Researcher: The target is a MoaF-like domain-containing protein from Actinomycetota: MSETFPAANKKAVIDFGYDGPFGPFAAELSFNEADSTVTFLVTRGSMLDKTETCSYEASMITEGIWLVMWREADGLTVVQIQDFNTGRVTSGVTTPDHQLVQINGAISLL

The starting nanobody, numbered sequentially like the target, is: DVQLVESGGGLVQPGGSLRLSCAASESIARIYAIAWYRQGPGEQRELVAVIFNNGGTNYADSVKGRFTISRDNAKNMVYLLMSNLRPEDTAVYYCNRGFFDPWGQGTQVTVSS

Predicted complex (target, then binder):
């Protein structure tokens, strides 16, 4: 039996702290497996309360470690390694003007 | 590639004000974020303020309430209005799109009586 995406049909909290390249940032991600959508809600930072529903893809790298990707309407592409074994997330983000940003943080399921 | 050039630094007394300018070589409406950083003598470079393409902003705690970042899309400029300046604000100030961009020459701000 293959592993199910641990955040499928759940809410994940991602917390990137206060000291990233653009300051404080945290968010909640709500995954809907039936629609293959993720809805983010920013809970800390300059974009507090910003929310959007995006199409996502999730692929298992190995047990408990998943590659999760989506695009946002403002032109960002987000690629995350969600490590549910250690509670860590690494997020790679490309911007519409071709910047590449990597941020590291914590992930937990609600 | 986008080129960003800092200007507007100078010598100012404590409590004074300065406005720094960041001139972009192409439309800033297409740039996701532009930030100001500063580096004091013997210190690591630190984030001061950021403005995003949607108008959102963040500020370092040490400058909140005193500094304002803004953008003028028509002029392709980002500004840092610095008010109530303190000696600890003395630094070279840089504008940059992110940590993969090369740093410019910066603009020196000196707060001294």
């Amino acid at each position: 039996m293959s592993e199910t995406f641990p955040a499928a049909n759940k809410k994940a909290v991602i917390d990137f702290g206060y000291d990233g390249p653009f300051g404080p940032f945290a968010a909640e991600l709500s995954f809907n497996e039936a629609d293959s959508t993720v809805t983010f809600l920013v809970t800390r930072g300059s974009m507090l309360d910003k929310t959007e529903t995006c199409s996502y893809e999730a692929s298992m790298i190995t047990e408990g470690i998943w590659l999760v990707m989506w695009r946002e309407a403002d032109g960002l592409t987000v690629v995350q390694i969600q490590d549910f074994n250690t509670g860590r997330v690494t997020s790679g983000v490309t911007t519409p003007d071709h910047q590449l940003v990597q941020i590291n943080g914590a992930i937990s399921l609600l | 590639d986008v080129q960003l050039v800092e200007s507007g630094g100078g010598l100012v007394q404590p409590g004074g004000s300065l406005r720094l300018s960041c001139a972009a070589s192409e439309s800033i409406a297409r740039i996701y974020a532009i930030a100001w950083y500063r580096q004091g003598p013997g210190e690591q470079r630190e984030l001061v303020a950021v403005i995003f393409n949607n108008g959102g902003t963040n500020y370092a705690d040490s400058v909140k309430g005193r500094f304002t970042i803004s953008r003028d899309n028509a002029k392709n400029m980002v500004y840092l209005l610095m008010s109530n300046l303190r000696p600890e604000d003395t630094a070279v100030y840089y504008c940059n799109r992110g940590f993969f961009d090369p740093w410019g020459q910066g603009t020196q701000v000196t707060v001294s009586s």

Modeller: Every structure and binding effect discussed here is computed rather than measured.

Researcher: Is T57H/N58H, in the binder's CDR2, bad news for binding?

Modeller: Yes, predicted binding suffers. Binder Asn58 hydrogen-bonds to the backbone of target Phe22 and rests against Ser46, which binder Thr57 only grazes. The mutant cannot be placed reliably, so losing that bond is just a possible cause. The starting design remains our template, the best so far.

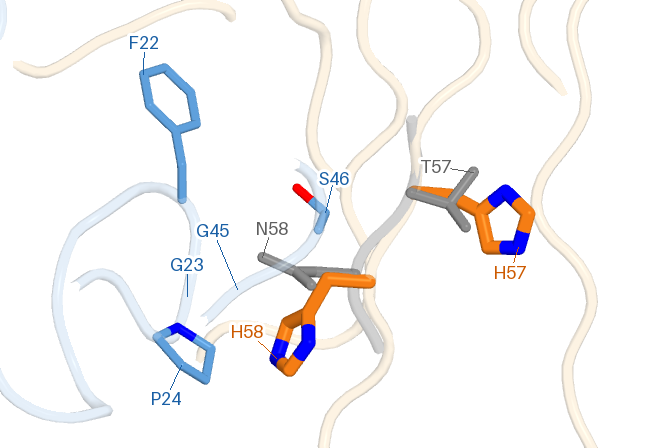
T57H/N58H near target Phe22 and Ser46, with old side chains gray, new ones orange and target residues blue. Throughout, dashed lines are the polar contacts of just the one model drawn; the discussion ignores those that don't recur across predictions.

Researcher: Consider F52L/F99R. Does it raise, lower or preserve binding?

Modeller: Lowers it, in the prediction. Phe52 in CDR2 covers target Phe22, Ser46 and Met47, while Phe99 in CDR3 meets target Pro21. This largely nonpolar surface may prefer rings, though either replacement could be responsible.

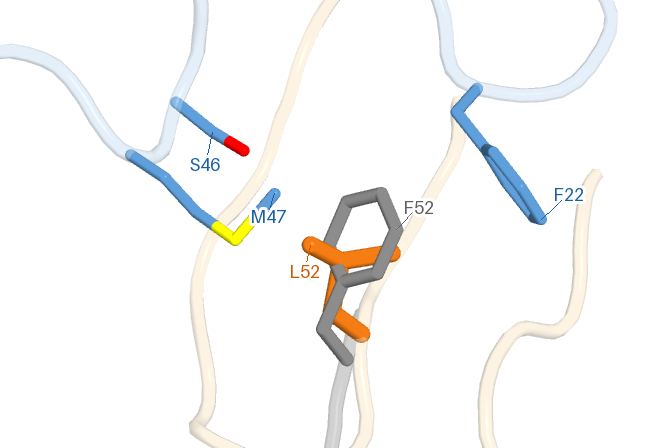
F52L beside target Phe22, Ser46 and Met47.

Researcher: Which direction does affinity move with R97Q/D101H in CDR3?

Modeller: Sharply downward, as modelled. Binder Arg97 forms a salt bridge with target Asp97 and hydrogen-bonds to its backbone and to target Gln99. Binder Asp101 hardly reaches the target, so I suspect the loss of arginine's charge, though it isn't isolated.

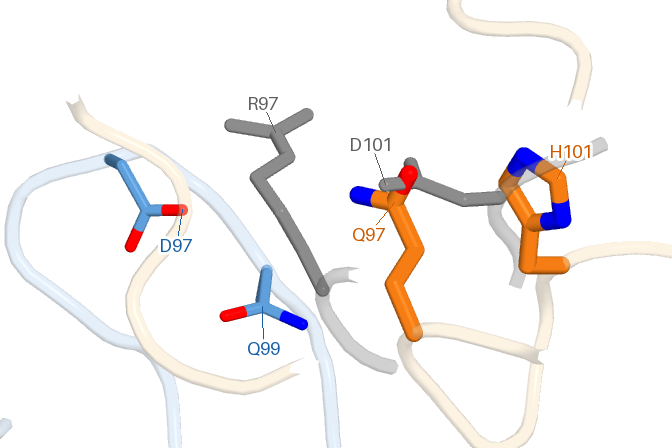
R97Q/D101H beside target Asp97 and Gln99.

Researcher: Does V50N/F52K in CDR2 hurt binding?

Modeller: Yes, predicted binding suffers badly. Both original side chains lie against target Phe22, and binder Phe52 also meets target Met47. An amide and a charged amine probably suit that greasy patch poorly.

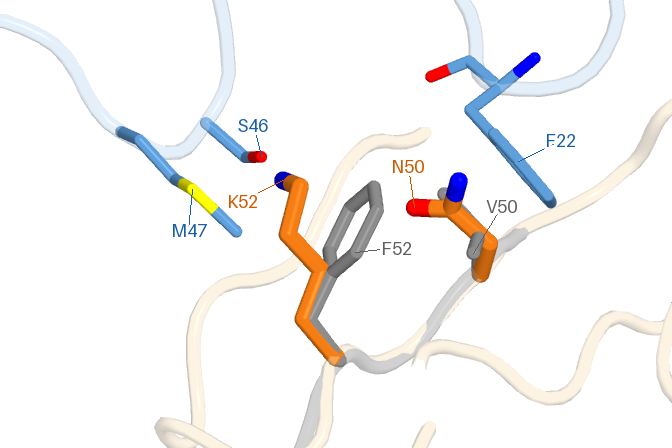
V50N/F52K laid onto the earlier pose, near target Phe22, Ser46 and Met47.

Researcher: Take Y32F in CDR1. Is binding raised, lowered or preserved?

Modeller: Lowered, by computation. Binder Tyr32 nestles against target Leu76, Thr95 and Pro96, and its backbone bonds to target Asp97. Phenylalanine keeps both ring and backbone, so these contacts don't explain the drop.

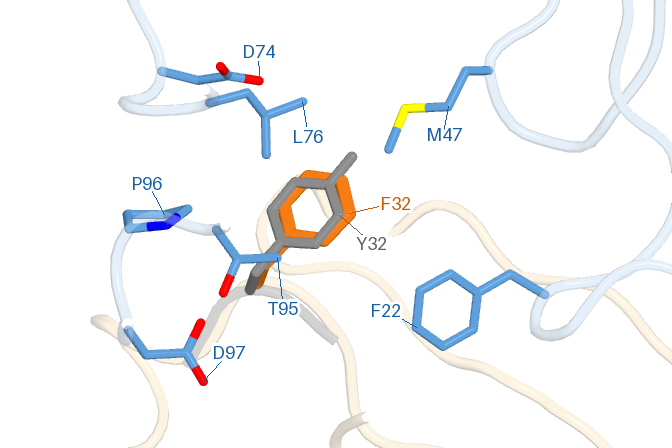
Y32F among target Leu76, Thr95, Pro96 and Asp97.

Researcher: Where does affinity go with G98R in CDR3?

Modeller: Downward, the prediction says. Binder Gly98 only brushes target Gln99. Arginine might crowd the loop or alter its shape, but there is no dependable structure to tell.

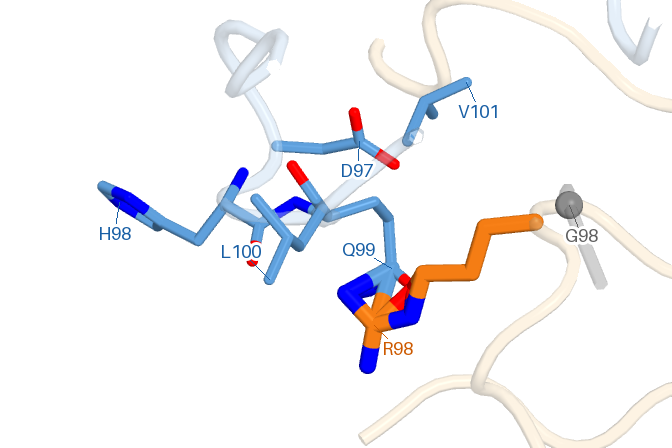
G98R near target Asp97, His98 and Gln99.

Researcher: Is I31L/Y32N in CDR1 bad news?

Modeller: Yes, expected binding falls steeply. Binder Ile31 leans on target Asp97, and leucine is a modest change there. Asparagine removes the ring lying against target Leu76, Thr95 and Pro96, which seems the likelier cause.

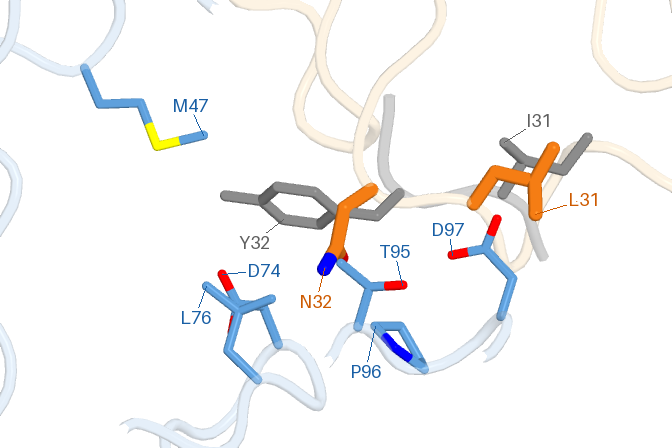
I31L/Y32N laid onto the earlier pose, near target Leu76, Thr95, Pro96 and Asp97.

Researcher: Consider Y32F/N53S. Does binding rise, fall or hold?

Modeller: It is predicted to fall. Asn53 in CDR2 scarcely touches target Asp74. Y32F alone already loses ground on this template, so serine shows no clear effect of its own.

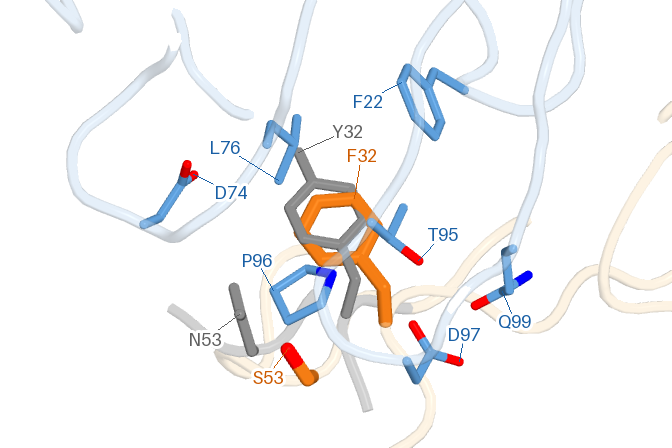
Y32F/N53S near target Asp74, Leu76 and Pro96.

Researcher: Which way does affinity move with N58Y/F100T?

Modeller: Nowhere much; computed affinity stays about level. Binder Tyr58 gives up the bond to target Phe22's backbone but lies against Pro24 and Ser46. In CDR3, Thr100 loses phenylalanine's contact with target Leu100, while binder Tyr32 gains one with target Phe22. Gains and losses may cancel, and the template is unchanged.

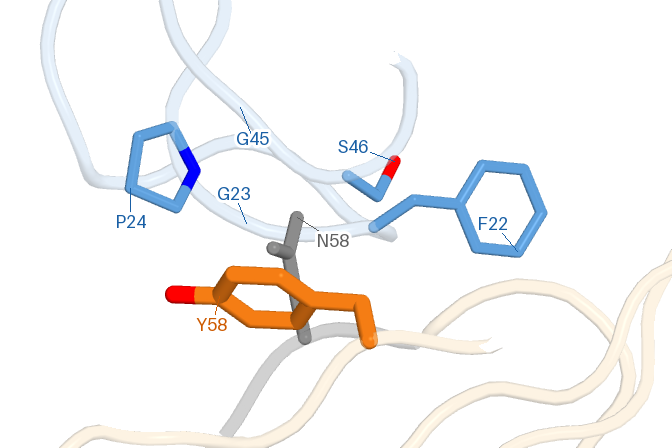
N58Y beside target Phe22, Pro24 and Ser46.

Researcher: Does F52L/D101Q spell trouble?

Modeller: Yes, modelled binding weakens. Binder Asp101 merely skims target Gln99. Both mutants carrying Leu52 do worse, suggesting that leucine covers target Phe22 and Met47 less well, although neither tests it alone.

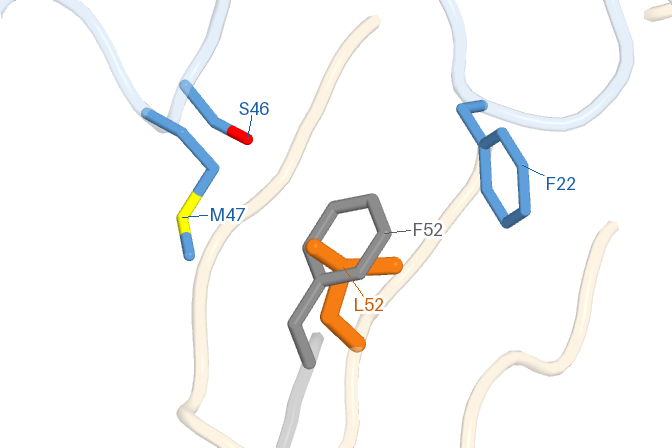
F52L against target Phe22, Ser46 and Met47.

Researcher: Take V50W. Does it raise, lower or preserve binding?

Modeller: Lowers it greatly, in the prediction. Binder Val50 sits against target Phe22. Tryptophan is also hydrophobic but far larger, so I infer there is too little room.

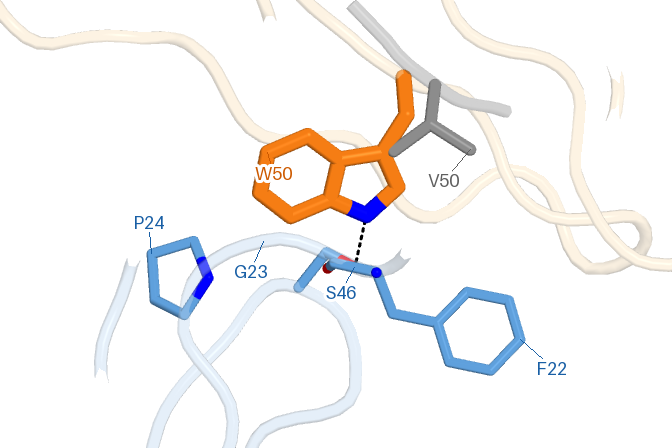
V50W near target Phe22, Gly23 and Pro24.

Researcher: Which direction does affinity take with T57I/G98Y?

Modeller: Upward, as computed. Where glycine hardly touched the target, binder Tyr98 hydrogen-bonds to target Ser46 and the backbone of Phe22. Binder Ile57 makes no lasting contact, so tyrosine's reach and hydroxyl are a plausible explanation, though unproven.

The pose also shifts. Binder Tyr32 gains a bond to target Lys50 and contact with Asp74, whose backbone now bonds to binder Asn53. Binder Ala33 and Leu47 leave target Phe22, and binder Tyr37 loses its bond to target Pro21. This mutant becomes the template.

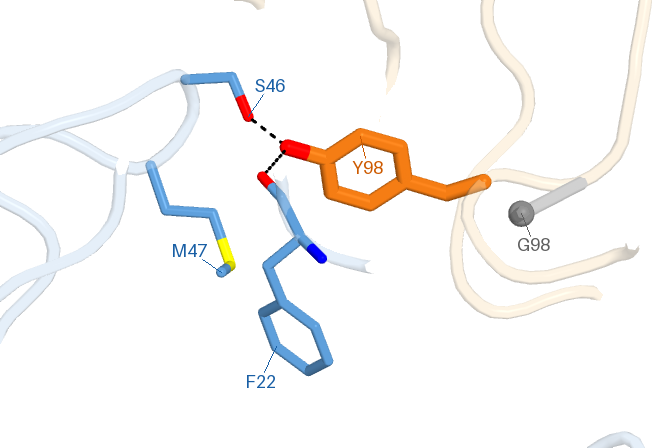
G98Y near target Phe22, Ser46 and Met47, with the old binder laid onto the new pose.

Researcher: On this template, is Y32F/N53S bad news?

Modeller: Yes, predicted binding suffers heavily. Phenylalanine cannot make binder Tyr32's side-chain hydrogen bonds to target Lys50 and Asp74, and serine may be too short to reach Asp74's backbone. This pair alone cannot tell us which matters.

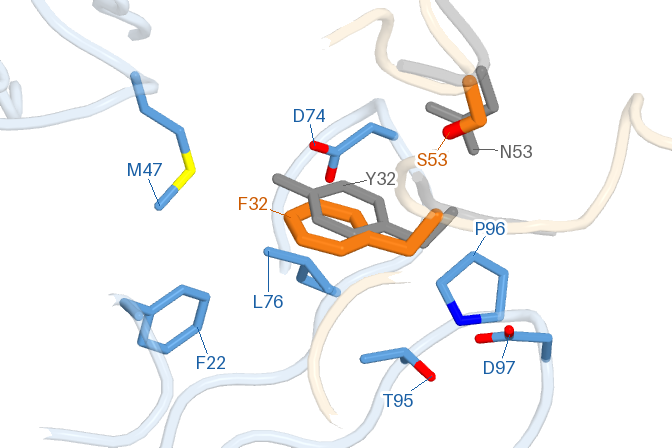
Y32F/N53S around target Asp74, Leu76 and Thr95.

Researcher: Consider F52G/F100L. Is binding stronger, weaker or unchanged?

Modeller: Much weaker, as modelled. Binder Phe52 now rests on target Met47, while binder Phe100 only grazes target Gln99. Glycine probably uncovers the methionine and may loosen CDR2, though leucine could contribute.

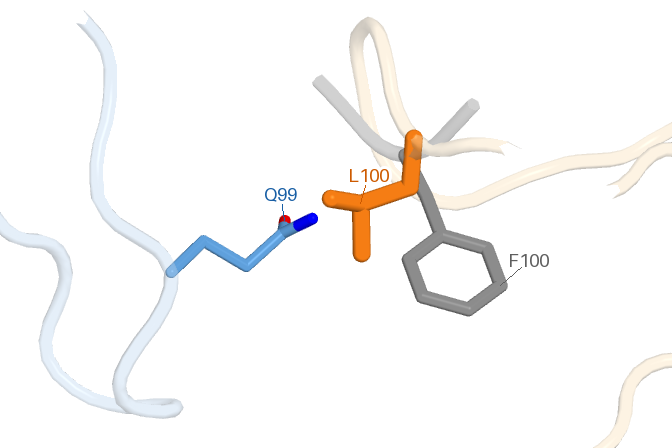
F100L laid onto the earlier pose, beside target Gln99.

Researcher: Where does affinity move with Y32F alone now?

Modeller: Upward, in the prediction, and this becomes the template. Binder Phe32 loses the bonds to target Lys50 and Asp74 but keeps Leu76, Thr95, Pro96 and the backbone bond to Asp97. Binder Phe99 takes over from Arg97 against target Gln99.

Perhaps the hydroxyl's bonds don't repay the cost of shedding water in this pose. The same replacement hurt the starting design, so context matters. The comparison also points to N53S as the damaging half of Y32F/N53S on the previous template.

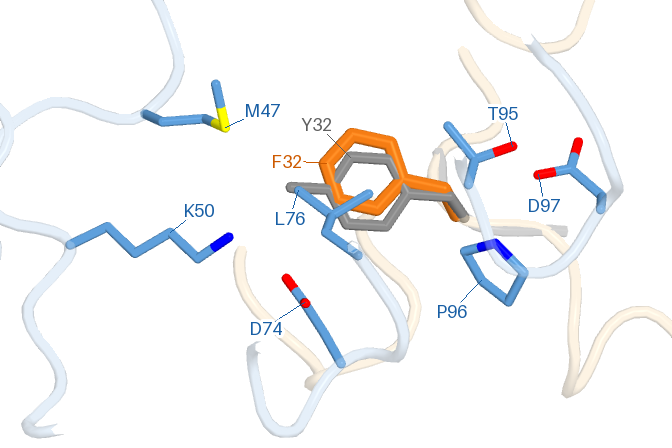
Y32F among target Lys50, Asp74, Leu76, Thr95 and Pro96.

Researcher: Is F99W bad for binding?

Modeller: Yes, the computed loss is large. Binder Phe99 is now surrounded by target Pro21, Phe22, Thr95, Gln99 and Val101. Tryptophan's placement is uncertain, but its larger ring probably overfills that space.

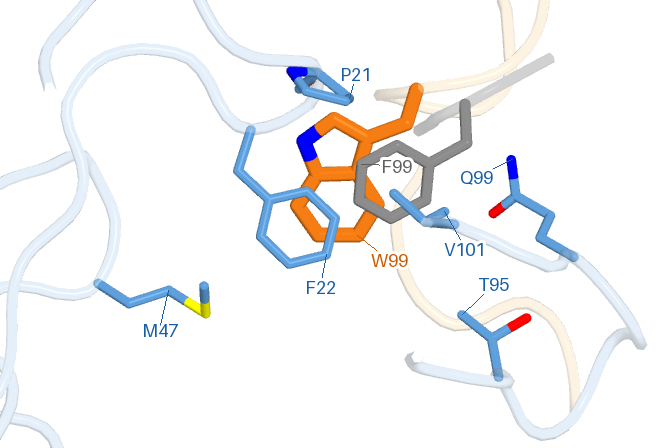
F99W among target Pro21, Phe22, Thr95, Gln99 and Val101.

Researcher: Take I31L/N54Y. Does it raise, lower or preserve binding?

Modeller: Raises it, by prediction, and both replacements join the template. Binder Leu31 touches target Asp97 as isoleucine did. In CDR2, Asn54 hardly reached target Lys50, whereas Tyr54 lies against both Met47 and Lys50. A ring along those long side chains could explain the gain, though the replacements aren't separated. Binder Asn58 meanwhile loses a bond to target Ser46's backbone.

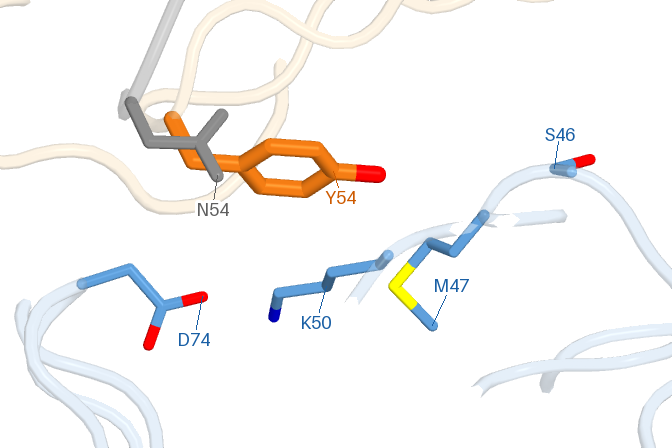
N54Y beside target Met47 and Lys50.

Researcher: Which way does affinity go with N58K/Y98G?

Modeller: Far downward, as modelled, so the template stands. Binder Asn58 rests against target Ser46, and binder Tyr98 hydrogen-bonds to it. Glycine removes that bond and lysine adds length and charge, so both may unsettle this region.

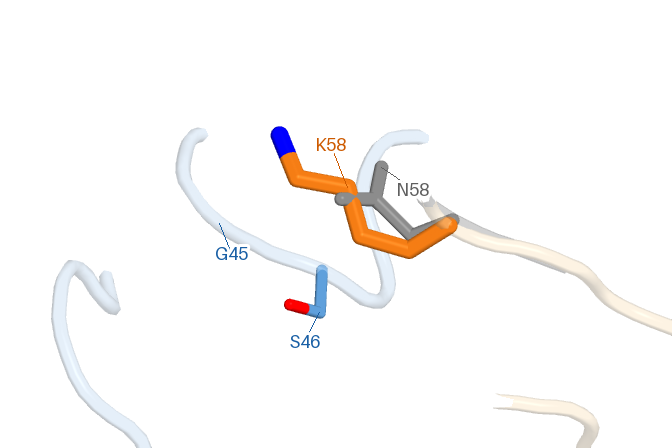
N58K laid onto the earlier pose, near target Gly45 and Ser46.

Researcher: Which design comes out best overall?

Modeller: The one carrying I31L/Y32F/N54Y/T57I/G98Y. It is predicted to bind far better than the start, with moderate confidence in its interface: DVQLVESGGGLVQPGGSLRLSCAASESIARLFAIAWYRQGPGEQRELVAVIFNYGGINYADSVKGRFTISRDNAKNMVYLLMSNLRPEDTAVYYCNRYFFDPWGQGTQVTVSS

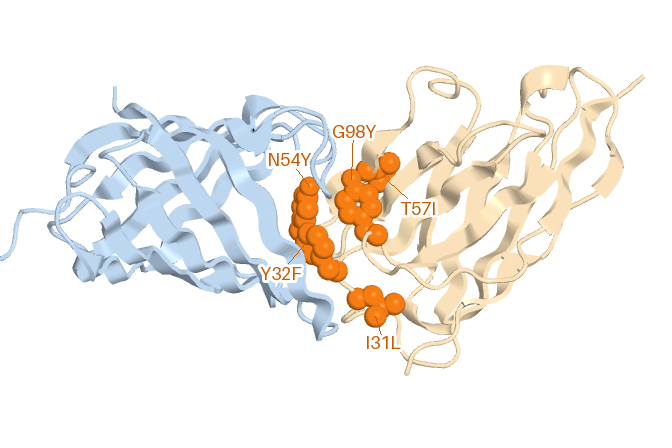
The final complex, with the target pale blue, the binder pale orange and side chains that differ from the start as orange spheres.

Researcher: What does this target want from a binder?

Modeller: The predictions favor aromatic side chains on its nonpolar patches: binder Phe32 on target Leu76, Thr95 and Pro96, binder Phe52 and Tyr54 around target Met47, and binder Phe99 against target Pro21, Phe22 and Val101. They also favor polar anchors: binder Arg97 pairing with target Asp97, binder Asn53 bonding to target Asp74's backbone, and binder Tyr98 bonding to target Ser46.

They disfavor tryptophan at binder positions 50 and 99, and serine at 53 once asparagine has a backbone partner. Paired replacements also argue against removing the rings at 32, 52 and 98 or the charge at 97. Whether position 32 benefits from a hydroxyl appears to depend on the pose, so a rejected replacement deserves another look when the binder shifts.